# Nanobody substitutions against a Centruroides ribonuclease P protein subunit p14-like

Target, ribonuclease P protein subunit p14-like: MEFLEEASPYKDKEFCYLDVFLEFDRNYENEIDENHFKCIVVQALQQMFGIVGSAIDIDVLKYREEDRRAFLRCPGKKVEKVRIALTIFSSYENVNCCFRINKVTPDLTSLSKNT

Starting nanobody, numbered sequentially: QVQLQESGGGLVAAGGSLRLSCAASGNISEIVAAGWYRQAPGKERELVASISLEGVTNYADSVKGRFTISRDNAKNTVYLAMASLKPEDTAVYYCAAHDLDSITFGMDFLTDFAYWGQGTQVTVSS

Folding the sequences together gives this model.
């Protein structure tokens, strides 16, 4: 696990930012508000890395419910763990899903250029 | 409502220095991006400097090495330190910013600023 922190391209940055979508294979009937979305992200981290994963500080800076898109902030040294956990996460409440990671950057303003 | 207030402008001799301040007040969350613009008489408004939450800065070529943008997150204040001032720096200087509430998906954070100050005059005499 420590090798993922050393391999992080942003390990020397205090924060890193992700632009992500949560997509489902078929119509998912329940609404997912911001707090619920964060819980799903934490669940992905916990499924991959256990309690150590669920302890990673994740902030949802902005969330759009219509397409389940979010700007996330995490510690720079944890970003590879976050990327892997989101990439592996494949099912929620018995519905196939995936996170689509649109961008990962140490600079929040870089998210604005990838609409 | 969020308000930006510039201060620190004035008259200065060529080669002199000024420090502009931009204080944010009202119902504002964390400033995620801020910038200084200037507009000289008869000219279009131009970006002078910008700074992100992480401290990443950008400068117009005409001010590189002379101007420094900085921020104090505890005070919700952004600064522009101007040194080696030239008569062509004469303009009204405007502060602009975003907070977490004003950013949206698909927006250019550095050109679509939600909050603008009223401006402060800087005049550099020869």
């Amino acid at each position: 696990m420590e090798f993922l922190e050393e391999a992080s391209p942003y390990k020397d940055k205090e924060f890193c930012y992700l632009d992500v979508f949560l997509e489902f294979d078929r119509n998912y009937e329940n609404e997912i508000d911001e707090n619920h979305f964060k819980c799903i992200v934490v669940q992905a981290l916990q499924q991959m890395f256990g309690i150590v994963g669920s302890a990673i500080d994740i902030d949802v800076l902005k969330y759009r419910e219509e397409d389940r898109r979010a700007f996330l902030r995490c510690p720079g040294k944890k970003v590879e763990k976050v990327r892997i956990a989101l990439t592996i996460f494949s099912s929620y409440e018995n519905v196939n899903c995936c996170f689509r990671i649109n961008k990962v950057t140490p600079d929040l303003t870089s998210l604005s250029k990838n609409t | 409502q969020v308000q930006l207030q510039e201060s620190g402008g004035g008259l200065v001799a060529a080669g002199g220095s000024l420090r502009l301040s931009c204080a944010a007040s009202g119902n504002i969350s964390e400033i995620v991006a801020a910038g200084w613009y200037r507009q000289a008489p008869g000219k279009e408004r131009e970006l002078v400097a910008s700074i992100s939450l992480e401290g990443v800065t950008n400068y117009a070529d005409s001010v590189k090495g002379r101007f420094t943008i900085s921020r104090d997150n505890a005070k919700n204040t952004v600064y522009l330190a101007m040194a080696s001032l030239k008569p062509e720096d004469t303009a009204v200087y405007y502060c602009a910013a975003h907070d977490l509430d004003s950013i949206t998906f698909g927006m250019d954070f550095l050109t679509d600023f939600a909050y603008w100050g009223q401006g402060t005059q800087v005049t550099v005499s020869s």

Everything said here about structures and binding is computed, not measured.

## E to K at position 54, F to Y at position 105

Problem: How do these CDR2 and CDR3 substitutions compare with the starting baseline?

Solution: The mutant scores far below it, with no reliable pose. Binder E54 originally hydrogen-bonds to target Y17 and the L108 backbone, while binder F105 lies against target K62, Y63, R64, R69, A70 and F71. Disturbing either site could explain the loss.

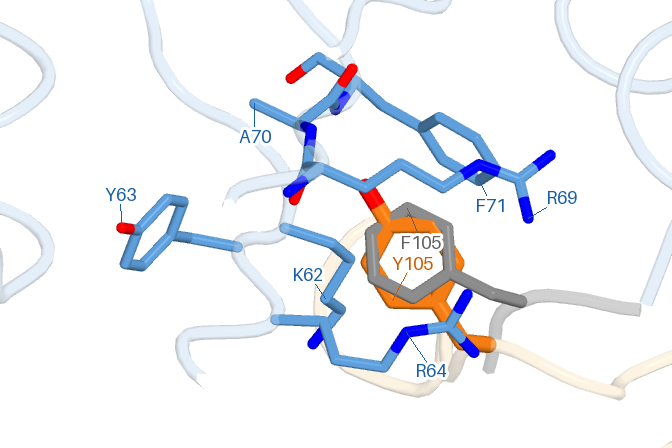
F to Y at position 105 beside target K62, R64 and F71, with the old side chain gray, the new orange and the target blue. In every panel, a dashed line is a polar contact in that particular model; the text follows the consensus of the predictions, so the two can differ.

## I to L at position 103, D to N at position 108

Problem: What do two conservative CDR3 substitutions do?

Solution: They give a far poorer predicted binder, whose placement is uncertain. Baseline I103 makes a backbone hydrogen bond to target K62, and binder D108 only grazes target S112. These contacts do not explain so large a drop.

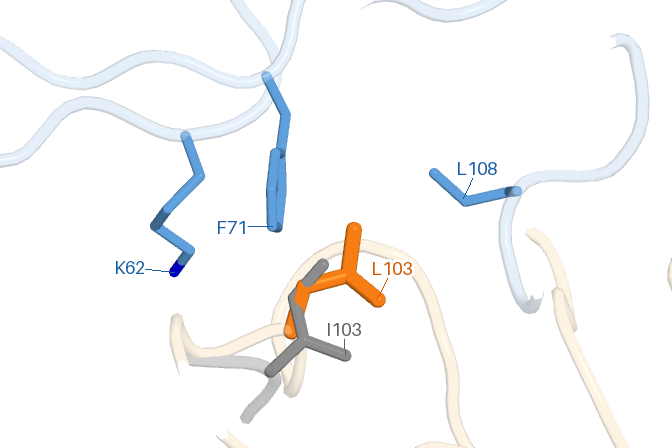
I to L at position 103, with target K62, F71 and L108.

## V to A at position 56, F to M at position 105

Problem: What follows from shrinking a CDR2 residue and replacing a CDR3 ring?

Solution: The mutant scores about level with the baseline, which stays. Binder M105 meets the same target residues as F105, perhaps because methionine is long, flexible and nonpolar. Binder A56 lets go of target D107 and binder E54 loses target Y17, while new contacts form with target T109, L111 and K113.

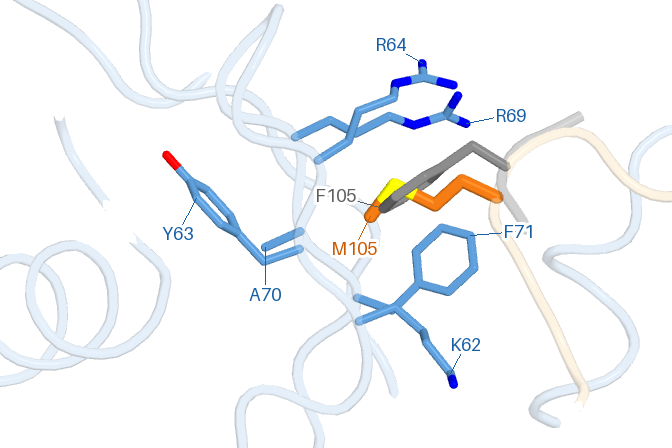
F to M at position 105, with target K62, R64 and F71.

## E to D at position 30, V to Y at position 32

Problem: How does CDR1 take a shorter acid and an aromatic ring?

Solution: This mutant scores below the baseline. Binder Y32 keeps valine's contact with target L108 and adds a hydrogen bond to target R73. However, binder D30 loses glutamate's faint touch on R73, and binder L100 loses its backbone bond to target K62.

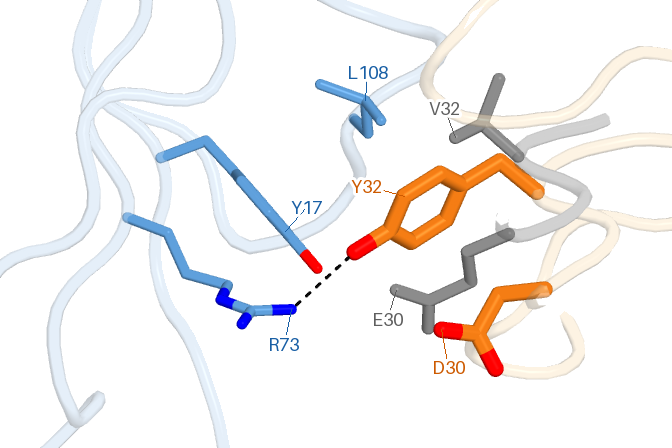
V to Y at position 32 and E to D at position 30, with target R73 and L108.

## H to L at position 98, L to A at position 110

Problem: What happens with leucine and alanine at these CDR3 sites?

Solution: The mutant is a better predicted binder and becomes the baseline. Neither new residue steadily touches the target, though the old L110 brushed target T109. Binder E30 gains a salt bridge to target R73, while binder L100 and D101 lose backbone bonds to target K62. The benefit may be indirect, through loop shape.

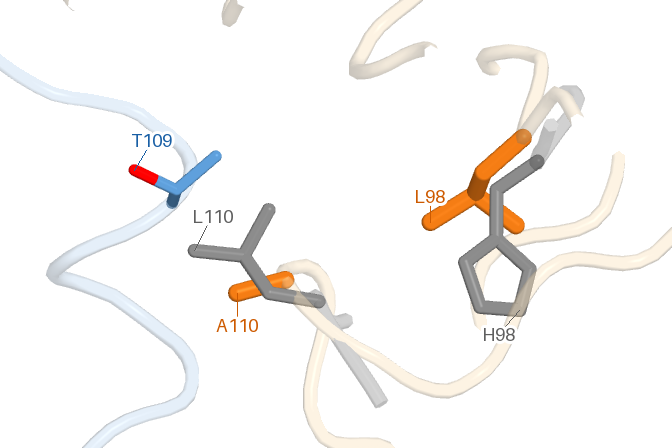
L to A at position 110 and H to L at position 98, with target T109.

## L to E at position 100, I to Q at position 103

Problem: How does a more polar CDR3 fare?

Solution: It scores far below the baseline and finds no dependable pose. Binder L100 had rested on target L61, and binder I103 on target K62. Polar replacements plausibly suit these nonpolar contacts poorly.

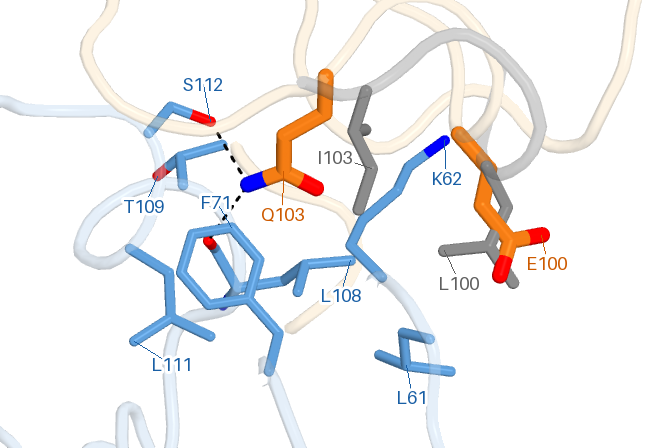
I to Q at position 103 and L to E at position 100, with target L61 and K62.

## E to W at position 54, F to D at position 105

Problem: What if CDR2 gains a ring while CDR3 gains an acid?

Solution: A far poorer predicted binder results, with no trustworthy pose. Tryptophan lacks the carboxylate with which binder E54 can bond to target Y17. Aspartate probably cannot replace the broad nonpolar face of binder F105, despite the positive target K62, R64 and R69 nearby.

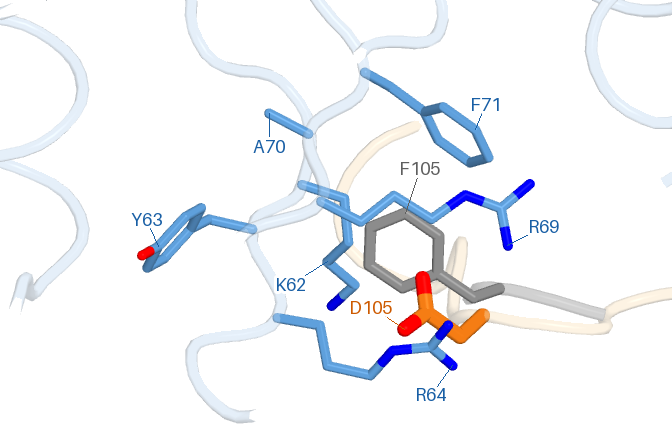
F to D at position 105, laid onto the earlier design's pose, with target K62, R64 and R69.

## I to T at position 103, F to L at position 109

Problem: How do two smaller CDR3 side chains compare?

Solution: The mutant falls below the baseline. Binder T103 keeps the backbone bond to target K62 but stops packing against it. Binder L109 retains target L108 and T109, yet loses phenylalanine's contacts with target F71 and S112. Lost packing seems to outweigh the restored backbone bonds from binder L100 and D101 to K62.

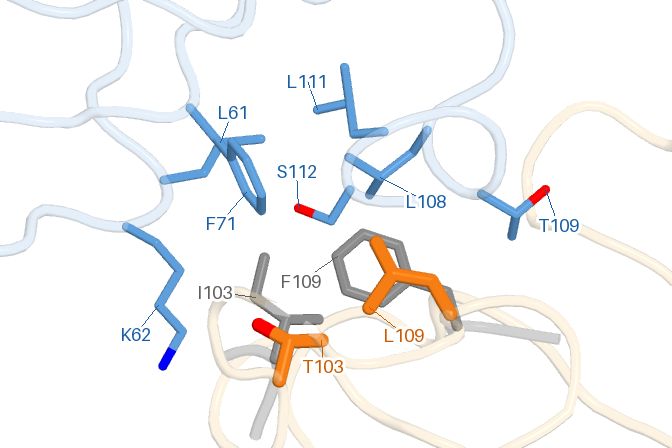
F to L at position 109 and I to T at position 103, with target K62, F71 and S112.

## F to V at position 105, F to L at position 109

Problem: What happens when both these CDR3 rings become aliphatic?

Solution: The mutant scores far below the baseline, and its pose is unresolved. Both rings had touched target F71. Binder L109 still allowed a pose in the previous mutant, which suggests that valine is too short for position 105.

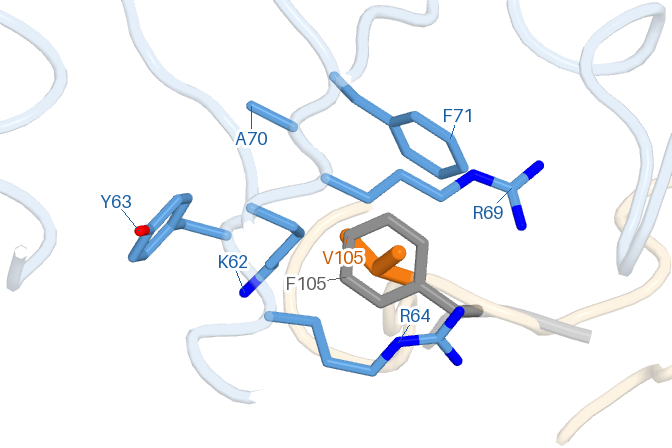
F to V at position 105, with target K62, R64 and F71.

## A to N at position 33, D to S at position 101

Problem: What do an amide in CDR1 and a serine in CDR3 bring?

Solution: The mutant scores above the baseline and replaces it. Binder N33 settles against target T109, which alanine only skimmed. Binder S101 lightly touches target K62, where aspartate had no lasting contact. Either could contribute.

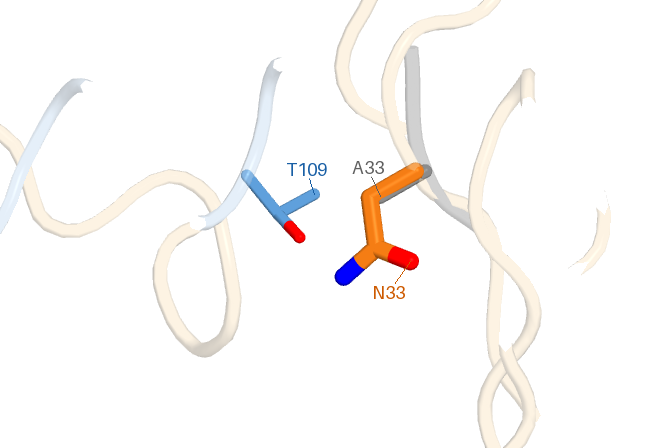
A to N at position 33, with target T109.

## S to F at position 52, E to R at position 54

Problem: How do added bulk and a reversed charge affect CDR2?

Solution: They make a far poorer predicted binder. Binder F52 presses on target T109, which serine hardly reached, but binder N33 loses that contact. Binder R54 gives up the hydrogen bonds to target Y17 and L108 and sits near target K13, which probably repels it.

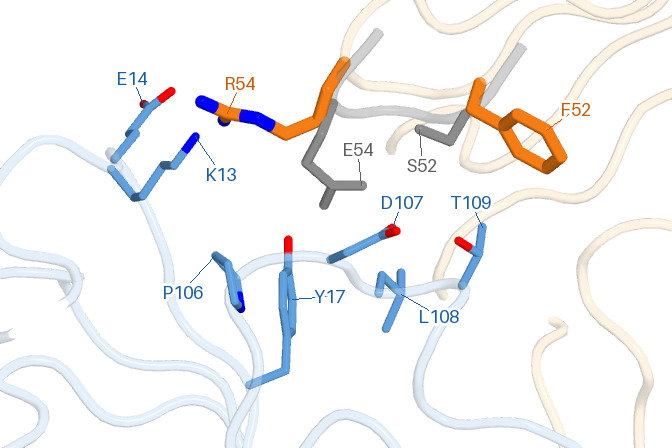
E to R at position 54 and S to F at position 52, with target K13, Y17 and T109.

## F to E at position 105, A to P at position 110

Problem: What comes of glutamate and proline in CDR3?

Solution: The mutant lands far below the baseline, without a credible pose. Charge may again be a poor substitute for the packing of binder F105. Binder A110 only grazed target T109, but proline could constrain the loop.

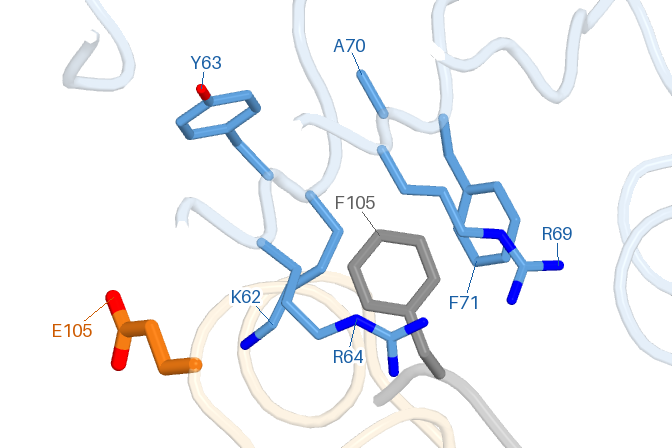
F to E at position 105, laid onto the earlier design's pose, with target K62, R64 and R69.

## L to I at position 53, V to I at position 56

Problem: What do two isoleucines do in CDR2?

Solution: The mutant roughly ties the baseline and is not kept. Binder I53 trades a faint touch on target Y17 for packing against target L108, and binder I56 sits more firmly on target D107. Added contact alone does not ensure a gain.

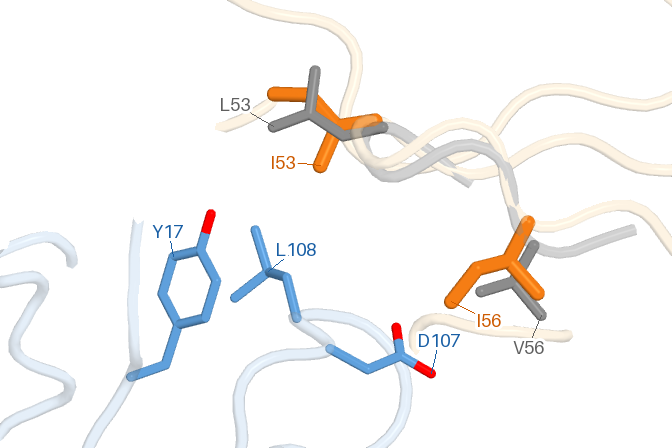
L to I at position 53 and V to I at position 56, with target Y17, D107 and L108.

## L to I at position 53, E to D at position 54

Problem: How does the same CDR2 isoleucine fare beside a shorter acid?

Solution: This better predicted binder becomes the baseline. Binder I53 again meets target L108. Binder D54 keeps the hydrogen bonds to target Y17 and the L108 backbone, and stops pressing on the like-charged target D107, though it remains close. The previous tie points toward aspartate, but it is never tested alone.

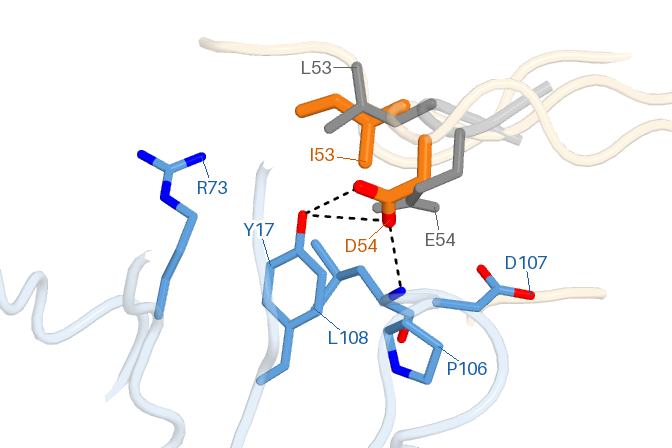
E to D at position 54 and L to I at position 53, with target Y17, D107 and L108.

## V to T at position 32, F to L at position 105

Problem: What follows from a hydroxyl in CDR1 and leucine in CDR3?

Solution: The mutant scores far below the baseline and cannot be placed reliably. Threonine puts polarity where binder V32 met target L108. At binder position 105, leucine may lack the reach of phenylalanine or methionine.

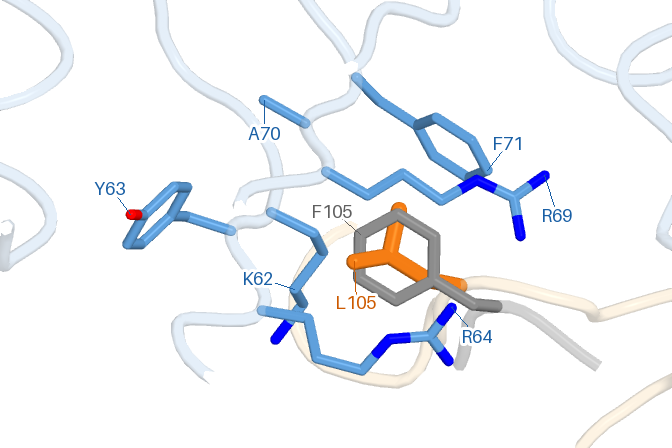
F to L at position 105, with target K62, R64 and F71.

## I to Q at position 53, F to Y at position 105

Problem: How do an amide in CDR2 and tyrosine in CDR3 compare?

Solution: The mutant is a far poorer predicted binder. Binder Q53 only brushes target L108, where isoleucine packed. Binder Y105 hydrogen-bonds to the target R69 backbone but loses target Y63 and A70, so its hydroxyl may shift the ring.

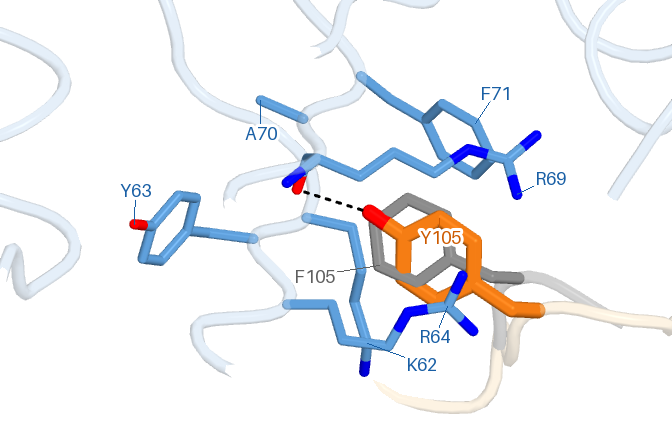
F to Y at position 105, with target Y63, R69 and A70.

## What the target wants

The best design scores far above the start, with a confidently modelled interface. It carries N33, I53, D54, L98, S101 and A110.

Final nanobody: QVQLQESGGGLVAAGGSLRLSCAASGNISEIVNAGWYRQAPGKERELVASISIDGVTNYADSVKGRFTISRDNAKNTVYLAMASLKPEDTAVYYCAALDLSSITFGMDFATDFAYWGQGTQVTVSS

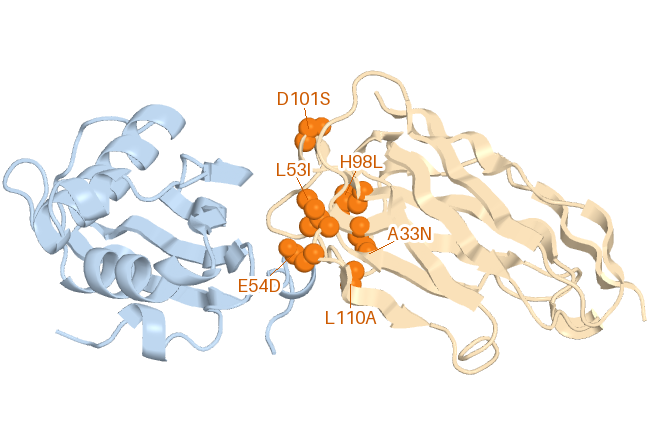
The final complex, with the target pale blue, the binder pale orange and side chains that differ from the start as orange spheres.

The predictions favor phenylalanine at binder position 105, against the target strands bearing K62 to R64 and R69 to F71. Only methionine appears tolerated in its place. They also favor binder F109 across target F71, L108, T109 and S112, and nonpolar binder L100 and I103 against target L61 and K62.

Around target L108, they favor nonpolar binder V32 and I53, plus a short acid at position 54 that bonds to target Y17 and the L108 backbone. Binder N33 meets target T109, and binder E30 pairs with target R73.

They disfavor positive or bulky residues at binder position 54, acids, branched aliphatics or tyrosine at 105, and polar replacements at the nonpolar contacts. Because every substitution comes in a pair, each single-position preference remains an inference.